Designing a nanobody against a peptidase inhibitor

Target, a family I36 peptidase inhibitor from Actinoplanes siamensis: MERQMRFIKKLAAGLAGTGIVAGAVVTSANPALASNETRAGCPSGYVCLYNTTSYDSGILAKWSSSGAHNLSNVYNDHVIYNNQTDNWIFKVCTGYNGAGCGAAYPQDTAWVLNFTPINSVYVGPS

Starting nanobody, numbered sequentially along its chain: QVQLVESGGGLVQVGGSLRLSCVVSGSIPSIYNIGWYRQAPGKRREMVADINVLDLIFYAGSVKGRFTISRDNAKKTSYLQMNNVKPEDTGVYYCRLVSDNEYWGQGTQVTVSS

Backbone model:
């Protein structure tokens, strides 16, 4: 597939705000998720950025502390994997120090994103 | 509207097998994470198995070798085959799909009895 869907925007935006009460249980609050295992070389509690678009390429960077983490010379498509705990999310940000962040990416998900315009990764609670 | 409906739960004896199904209705992108989670009373909901956007599969250590996740994109269905079940596999099993949004099913109860 030529165009992978890049999940840059997100989330809850479309569904939380719209008064979906029509007898369906709409969105419930996200459950507290357990994550206490290393997956694809990414330790529990971390967001991991891989060298290329494969987990086998090894980890280029990983983060567990809350806040923005600046990138240096990270270009083109990379896998990024959210193996955090406590429903923490990450965002990719076009500026340094967490300026210009896009959508939140939830725990236990992996994405292929183009990092050429990205200069920091924000990690933190949802 | 995207909805996930789990089925196939029930009572199963220790050492037995059970197959869970998650049917996705509505329009979803072709690229998504889909997985199975479980929650026992008083515990956090834990990932059991997941197929990510790269078609890589993860299993919780407690189920590896016993459970198998699969999906059939034509049927918009994910399966969790549970073999050699143990008492600690008891819980409510939830299907999760993450694409441009995050969706959860309502859950199906699995009870493992001796």

Every structure and binding outcome here comes from prediction rather than measurement.

What is the predicted binding outcome of N33K? A large reduction. In the starting design, N33 in CDR1 rests against the target's T109 and hydrogen-bonds to the backbone of its A110. With lysine, no reliable complex is modelled, perhaps because a long, charged side chain cannot reproduce that close polar fit.

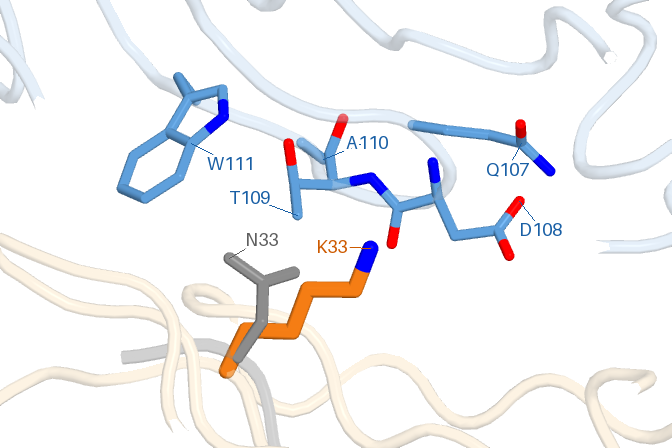
N33K laid onto the earlier pose near the target's T109 and A110, with the old side chain gray, the new one orange and target residues blue. Each close-up shows one of several predicted models, with close polar atoms joined by dashes; only those that persist from model to model count as bonds in the text.

Is N33I expected to undermine what the starting design does well? Yes, severely. Again the binder finds no convincing placement. Isoleucine is near asparagine in size but branches early and has no side-chain hydrogen-bonding group, which suggests that filling the space is not enough. N33 stays.

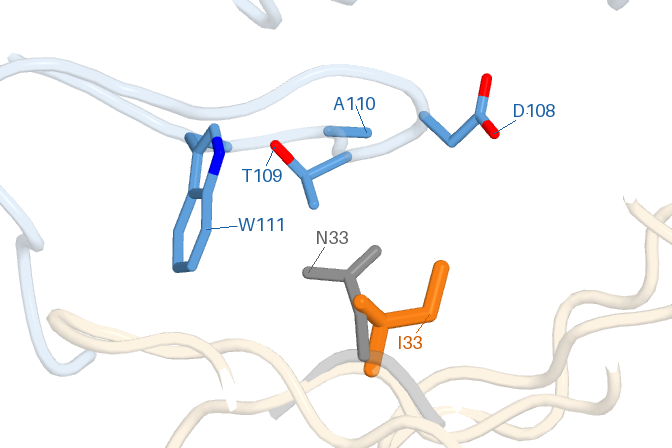
N33I laid onto the earlier pose near the target's T109 and A110.

Is the L54A variant a weaker or stronger predicted partner for the target? Stronger, it appears. L54 in CDR2 lies against the target's Y55, V79 and V112, whereas alanine only grazes them, and the binder shifts position. Reduced contact does not itself explain a gain, though leucine may have hindered a better seating. L54A is carried forward.

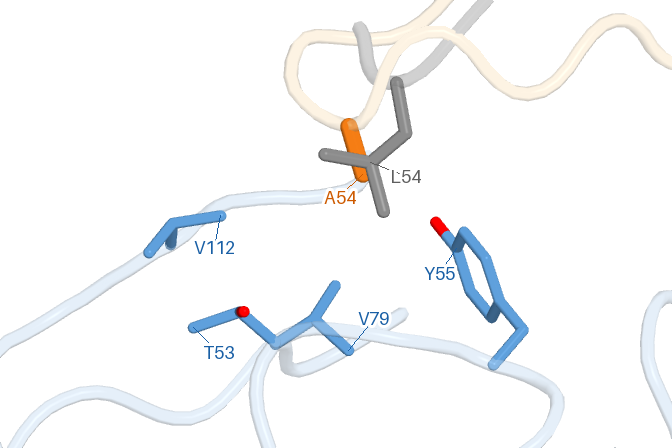
L54A beside the target's Y55, V79 and V112.

Would I31Q strengthen the binder's modelled grip? Yes, it does. I31 in CDR1 has no lasting contact with the target, but glutamine reaches the target's W111 and V112 and hydrogen-bonds to the V112 backbone. The binder's V53 also gains contact with the target's A110. A polar tip able to pair with the strand's backbone seems to be the advantage, and I31Q is kept.

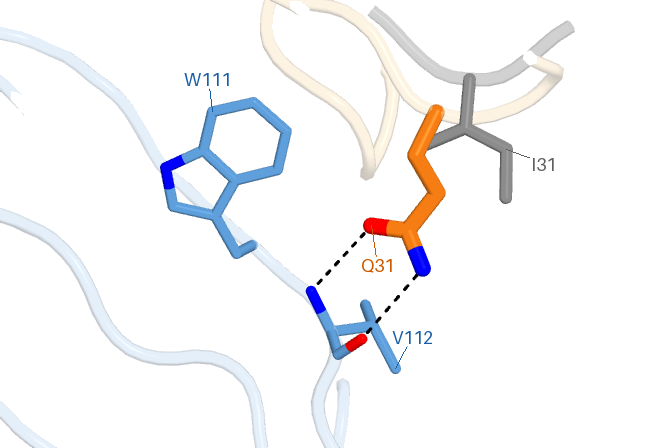
I31Q beside the target's W111 and V112.

Is N33S+N52Y neutral as far as predicted binding goes? No, it is highly detrimental. Serine loses N33's hold on the target's T109 and A110. In CDR2, N52 hydrogen-bonds to the target's Y55 and touches A110; tyrosine instead meets Y81, D108 and A110, bonding to the D108 backbone. The binder moves, its V53 gaining a backbone bond to Y55 while its framework Y37 and R44 lose links to the target's L33, D108 and D86. Either substitution could be responsible, and neither is kept.

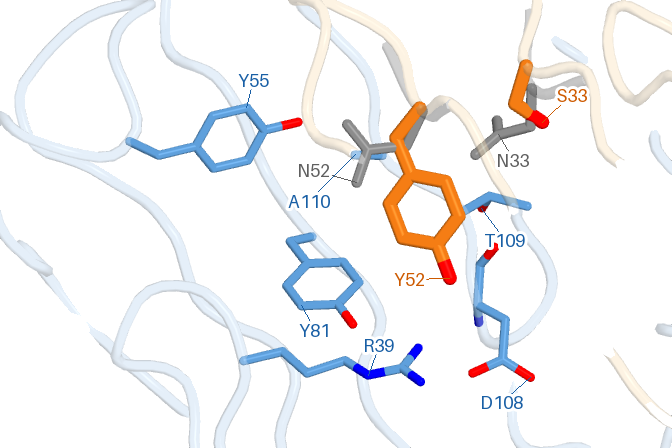
N33S+N52Y, with the old binder laid onto the new pose, near the target's Y55, Y81, D108, T109 and A110.

How does N52L+F58I stack up against the best design so far on predicted binding? Ahead of it. Leucine gives up N52's hydrogen bond and settles against the target's Y81, T109 and A110. At CDR2 position 58, isoleucine keeps phenylalanine's contact with the target's R39 but leaves A40 and Y81.

As the binder resettles, its V53 forms a backbone bond to the target's Y55 and its L56 reaches Y81. There are costs: the binder's D50 nears the like-charged target D108, and its Q31, R44 and R45 lose contact with W111, D86 and P31, respectively. Nonpolar packing around Y81 may outweigh these, but the credit cannot be divided. Both substitutions are kept.

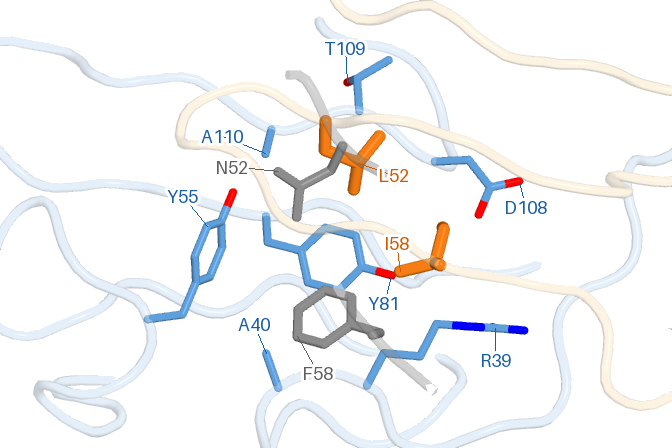
N52L+F58I among the target's R39, A40, Y81, T109 and A110.

What does L52I+Y59F do to predicted binding? It reduces it. Isoleucine retains the target's Y81 and A110 but trades T109 for Y55. The binder's Y59, in CDR2, has a backbone hydrogen bond to the target's R39, whereas phenylalanine only brushes E37. The binder's R44 regains its salt bridge, but its K64 loses one to the target's E37, and its L56 leaves A40 and Y81. CDR2 may sit less well, through either change, so the pair is dropped.

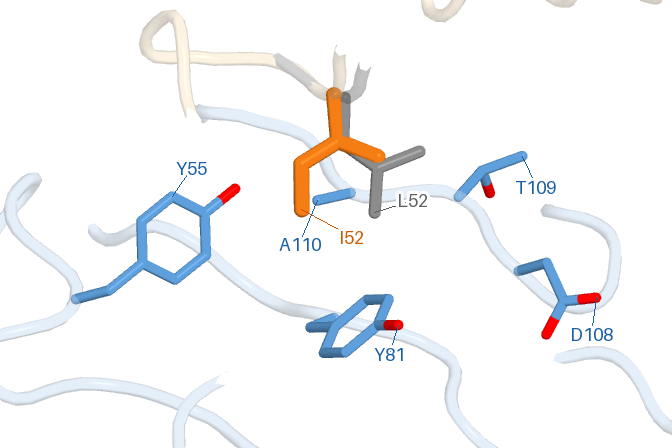
L52I beside the target's Y55, Y81, T109 and A110.

Does N33S+L52G undermine the predicted binding of the best design so far? Yes, heavily. Serine merely skims the target's T109 and W111, without the bond to A110, and glycine has no side chain to replace leucine against Y81 and T109. The binder shifts, gaining some framework contacts while its Q31 lets go of the target's V112. Shrinking both residues probably leaves this strand poorly held, and the pair is discarded.

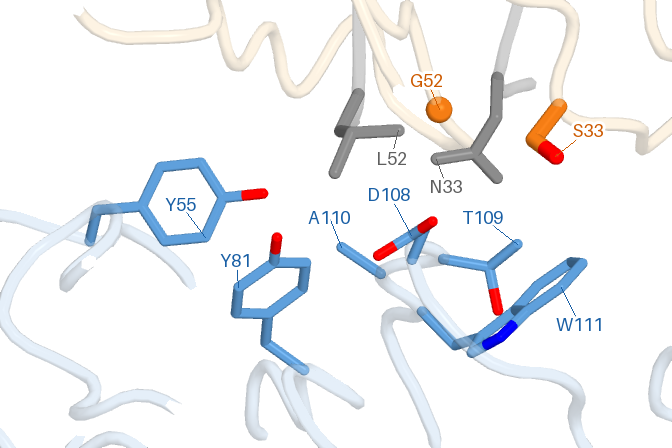
N33S+L52G near the target's Y81, T109, A110 and W111.

Is the S99T variant a weaker or stronger partner in the prediction? Apparently neither. Serine and threonine at this CDR3 position both make only glancing contact with the target's W111, so the extra methyl group seems to have little to do. S99 remains.

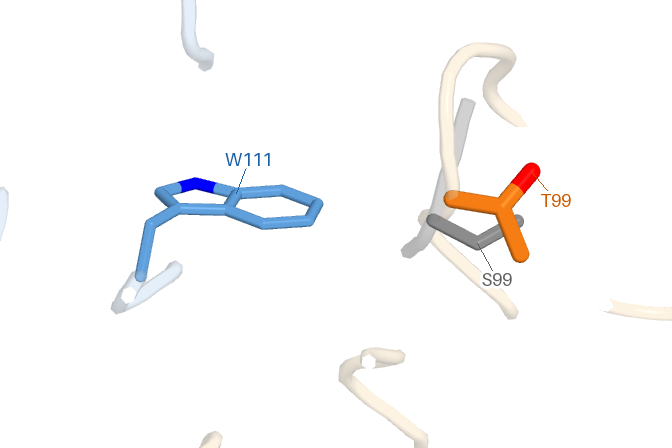
S99T near the target's W111.

Would Q31L be expected to tighten the grip on the target? No, it weakens it. Glutamine touches the target's V112 and bonds to its backbone, while leucine, like the original isoleucine, makes no persistent contact. Both nonpolar residues trail glutamine, which supports the inference that the hydrogen bond matters. Q31 stays.

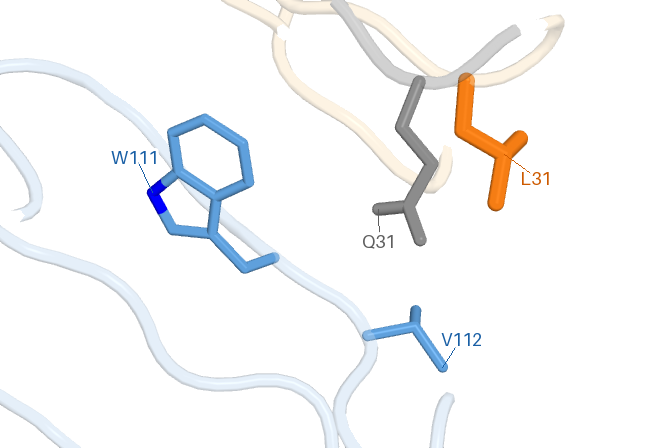
Q31L near the target's W111 and V112.

Is L52E+R96G a neutral change for modelled binding? No, it is very damaging. No dependable complex emerges. Glutamate would put a negative charge where leucine meets the target's Y81, T109 and A110, near its acidic D108. Glycine removes the CDR3 arginine that hydrogen-bonds to the target's Q107 backbone. Both are plausible causes, and neither substitution is adopted.

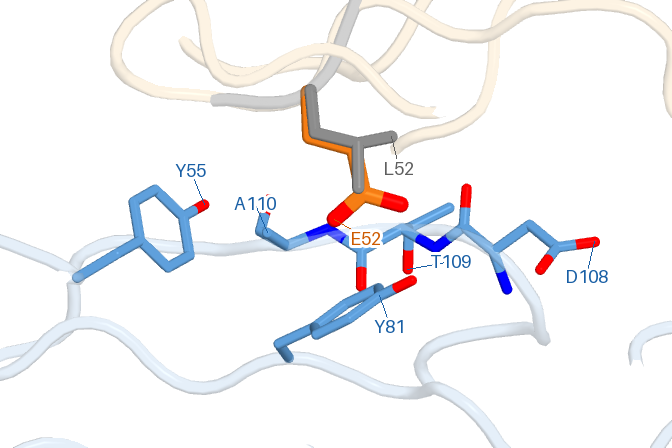
L52E laid onto the earlier pose near the target's Y81, D108, T109 and A110.

Where does L56I stand against the best design so far on predicted binding? Behind it. L56 in CDR2 contacts the target's A40, Y55 and Y81, and isoleucine misses Y81. The binder shifts, losing the bond from its Y59 to the target's R39 and the salt bridge from its K64 to E37. The two side chains are isomers, so shape is the likely issue. L56 is retained.

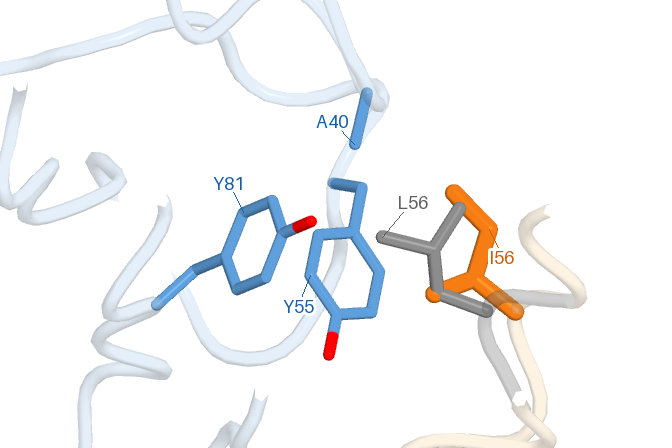
L56I beside the target's A40, Y55 and Y81.

What is the computed binding outcome of I58V? No meaningful shift. Valine leans on the target's R39 just as isoleucine does, suggesting that the extra carbon adds little. The design continues with I58.

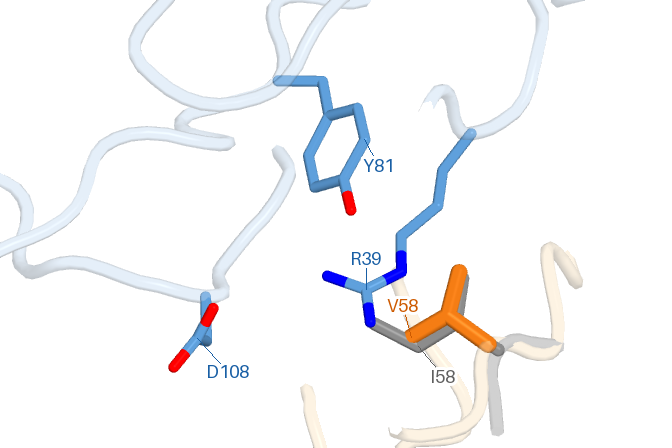
I58V beside the target's R39.

Is A54E predicted to undermine the best design so far? No, it keeps pace. Alanine now sits against the target's Y55, and glutamate keeps that contact and adds V112 without a clear gain. Since this larger residue is tolerated, leucine's earlier disadvantage may reflect its branched shape or nonpolar character more than size alone. A54 stays.

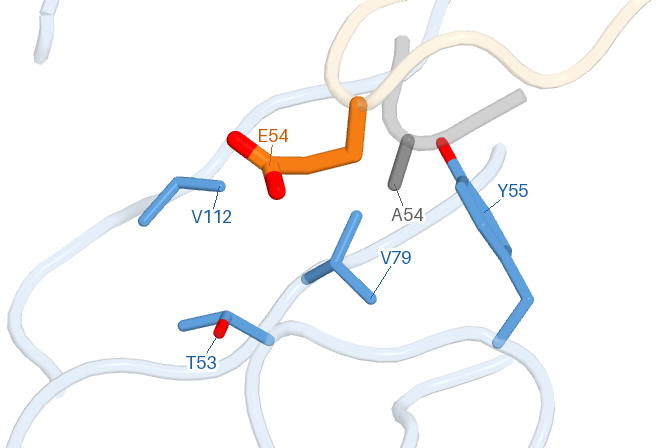
A54E near the target's Y55 and V112.

Is the N33Q+R96W variant modelled as a weaker or stronger partner? Much weaker, it appears. Glutamine still touches the target's T109, but its longer side chain bonds to the backbone of D108 instead of A110. Tryptophan loses arginine's bond to the target's Q107 and scarcely reaches D108. The binder moves, and its V98 leaves the target's P106. Disturbing both backbone anchors may be the cause, though their separate effects are unknown. The pair is set aside.

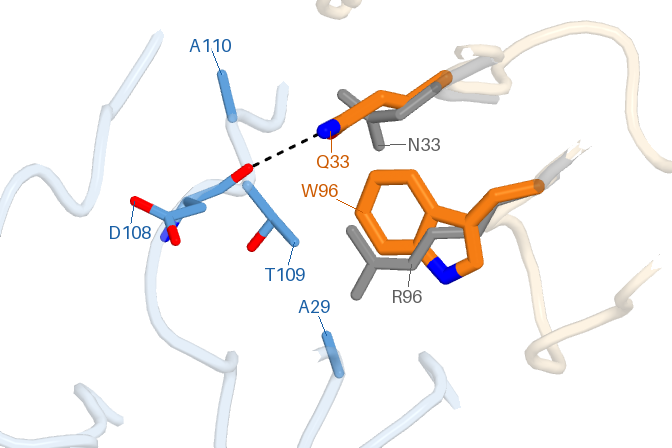
N33Q+R96W, with the old binder laid onto the new pose, near the target's D108, T109 and A110.

Would V53W strengthen the predicted grip? No, it loosens it. Both CDR2 residues keep the backbone bond to the target's Y55 and contact with W111, but tryptophan exchanges A110 for V112. The binder's Q31 and L52 also gain contacts, with the target's W111 and D108, so the contacts do not readily explain the decline. The large ring may simply fit less well. V53 is retained.

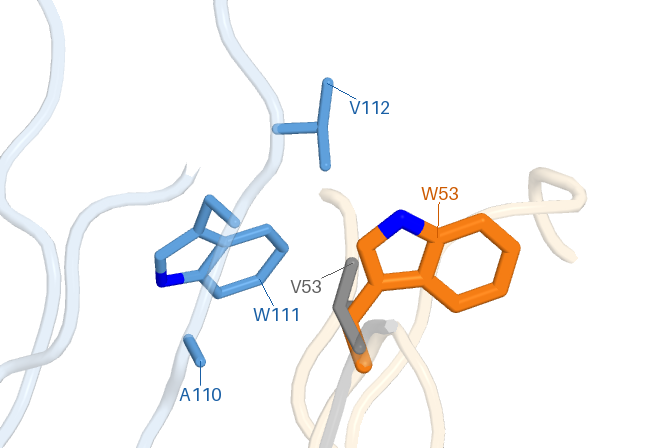
V53W beside the target's A110, W111 and V112.

The best design overall carries I31Q+N52L+L54A+F58I. Its interface is modelled with confidence, and its predicted binding is far better than that of the starting design.

Its sequence is: QVQLVESGGGLVQVGGSLRLSCVVSGSIPSQYNIGWYRQAPGKRREMVADILVADLIIYAGSVKGRFTISRDNAKKTSYLQMNNVKPEDTGVYYCRLVSDNEYWGQGTQVTVSS

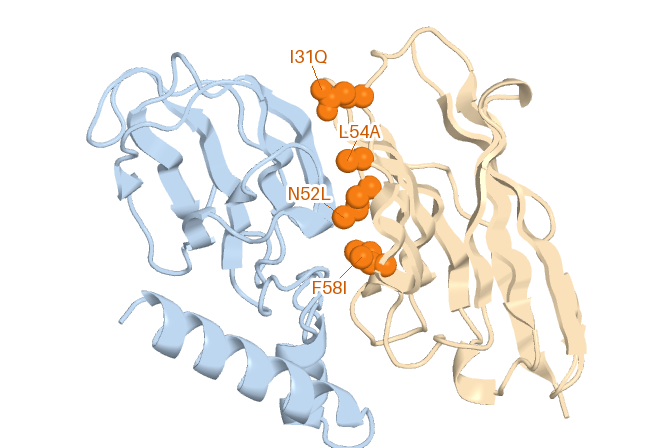
The whole final complex, with the target pale blue, the binder pale orange and side chains that differ from the start as orange spheres.

What does this target want from a binder? Along its stretch from P106 to V112, the predictions favor polar side chains that reach the backbone: the binder's Q31 to V112, N33 to A110 and R96 to Q107, with V98 resting against P106, T109 and W111. Every variant that replaces N33 fares far worse, as does every one that replaces R96, although R96 is never changed alone.

Around the target's Y55, Y81 and A110, the predictions favor modest nonpolar residues: the binder's L52, V53 and L56. Nearby, its I58 and Y59 engage the target's R39, and its G61 and K64 engage E37. There is latitude for alanine or glutamate at binder position 54, isoleucine or valine at 58, and serine or threonine at 99.

The predictions argue against isoleucine or leucine at binder position 31, lysine or isoleucine at 33, tryptophan at 53, leucine at 54 and isoleucine at 56. Tyrosine, isoleucine, glycine and glutamate at 52 are also suspect, but each appears only alongside another substitution.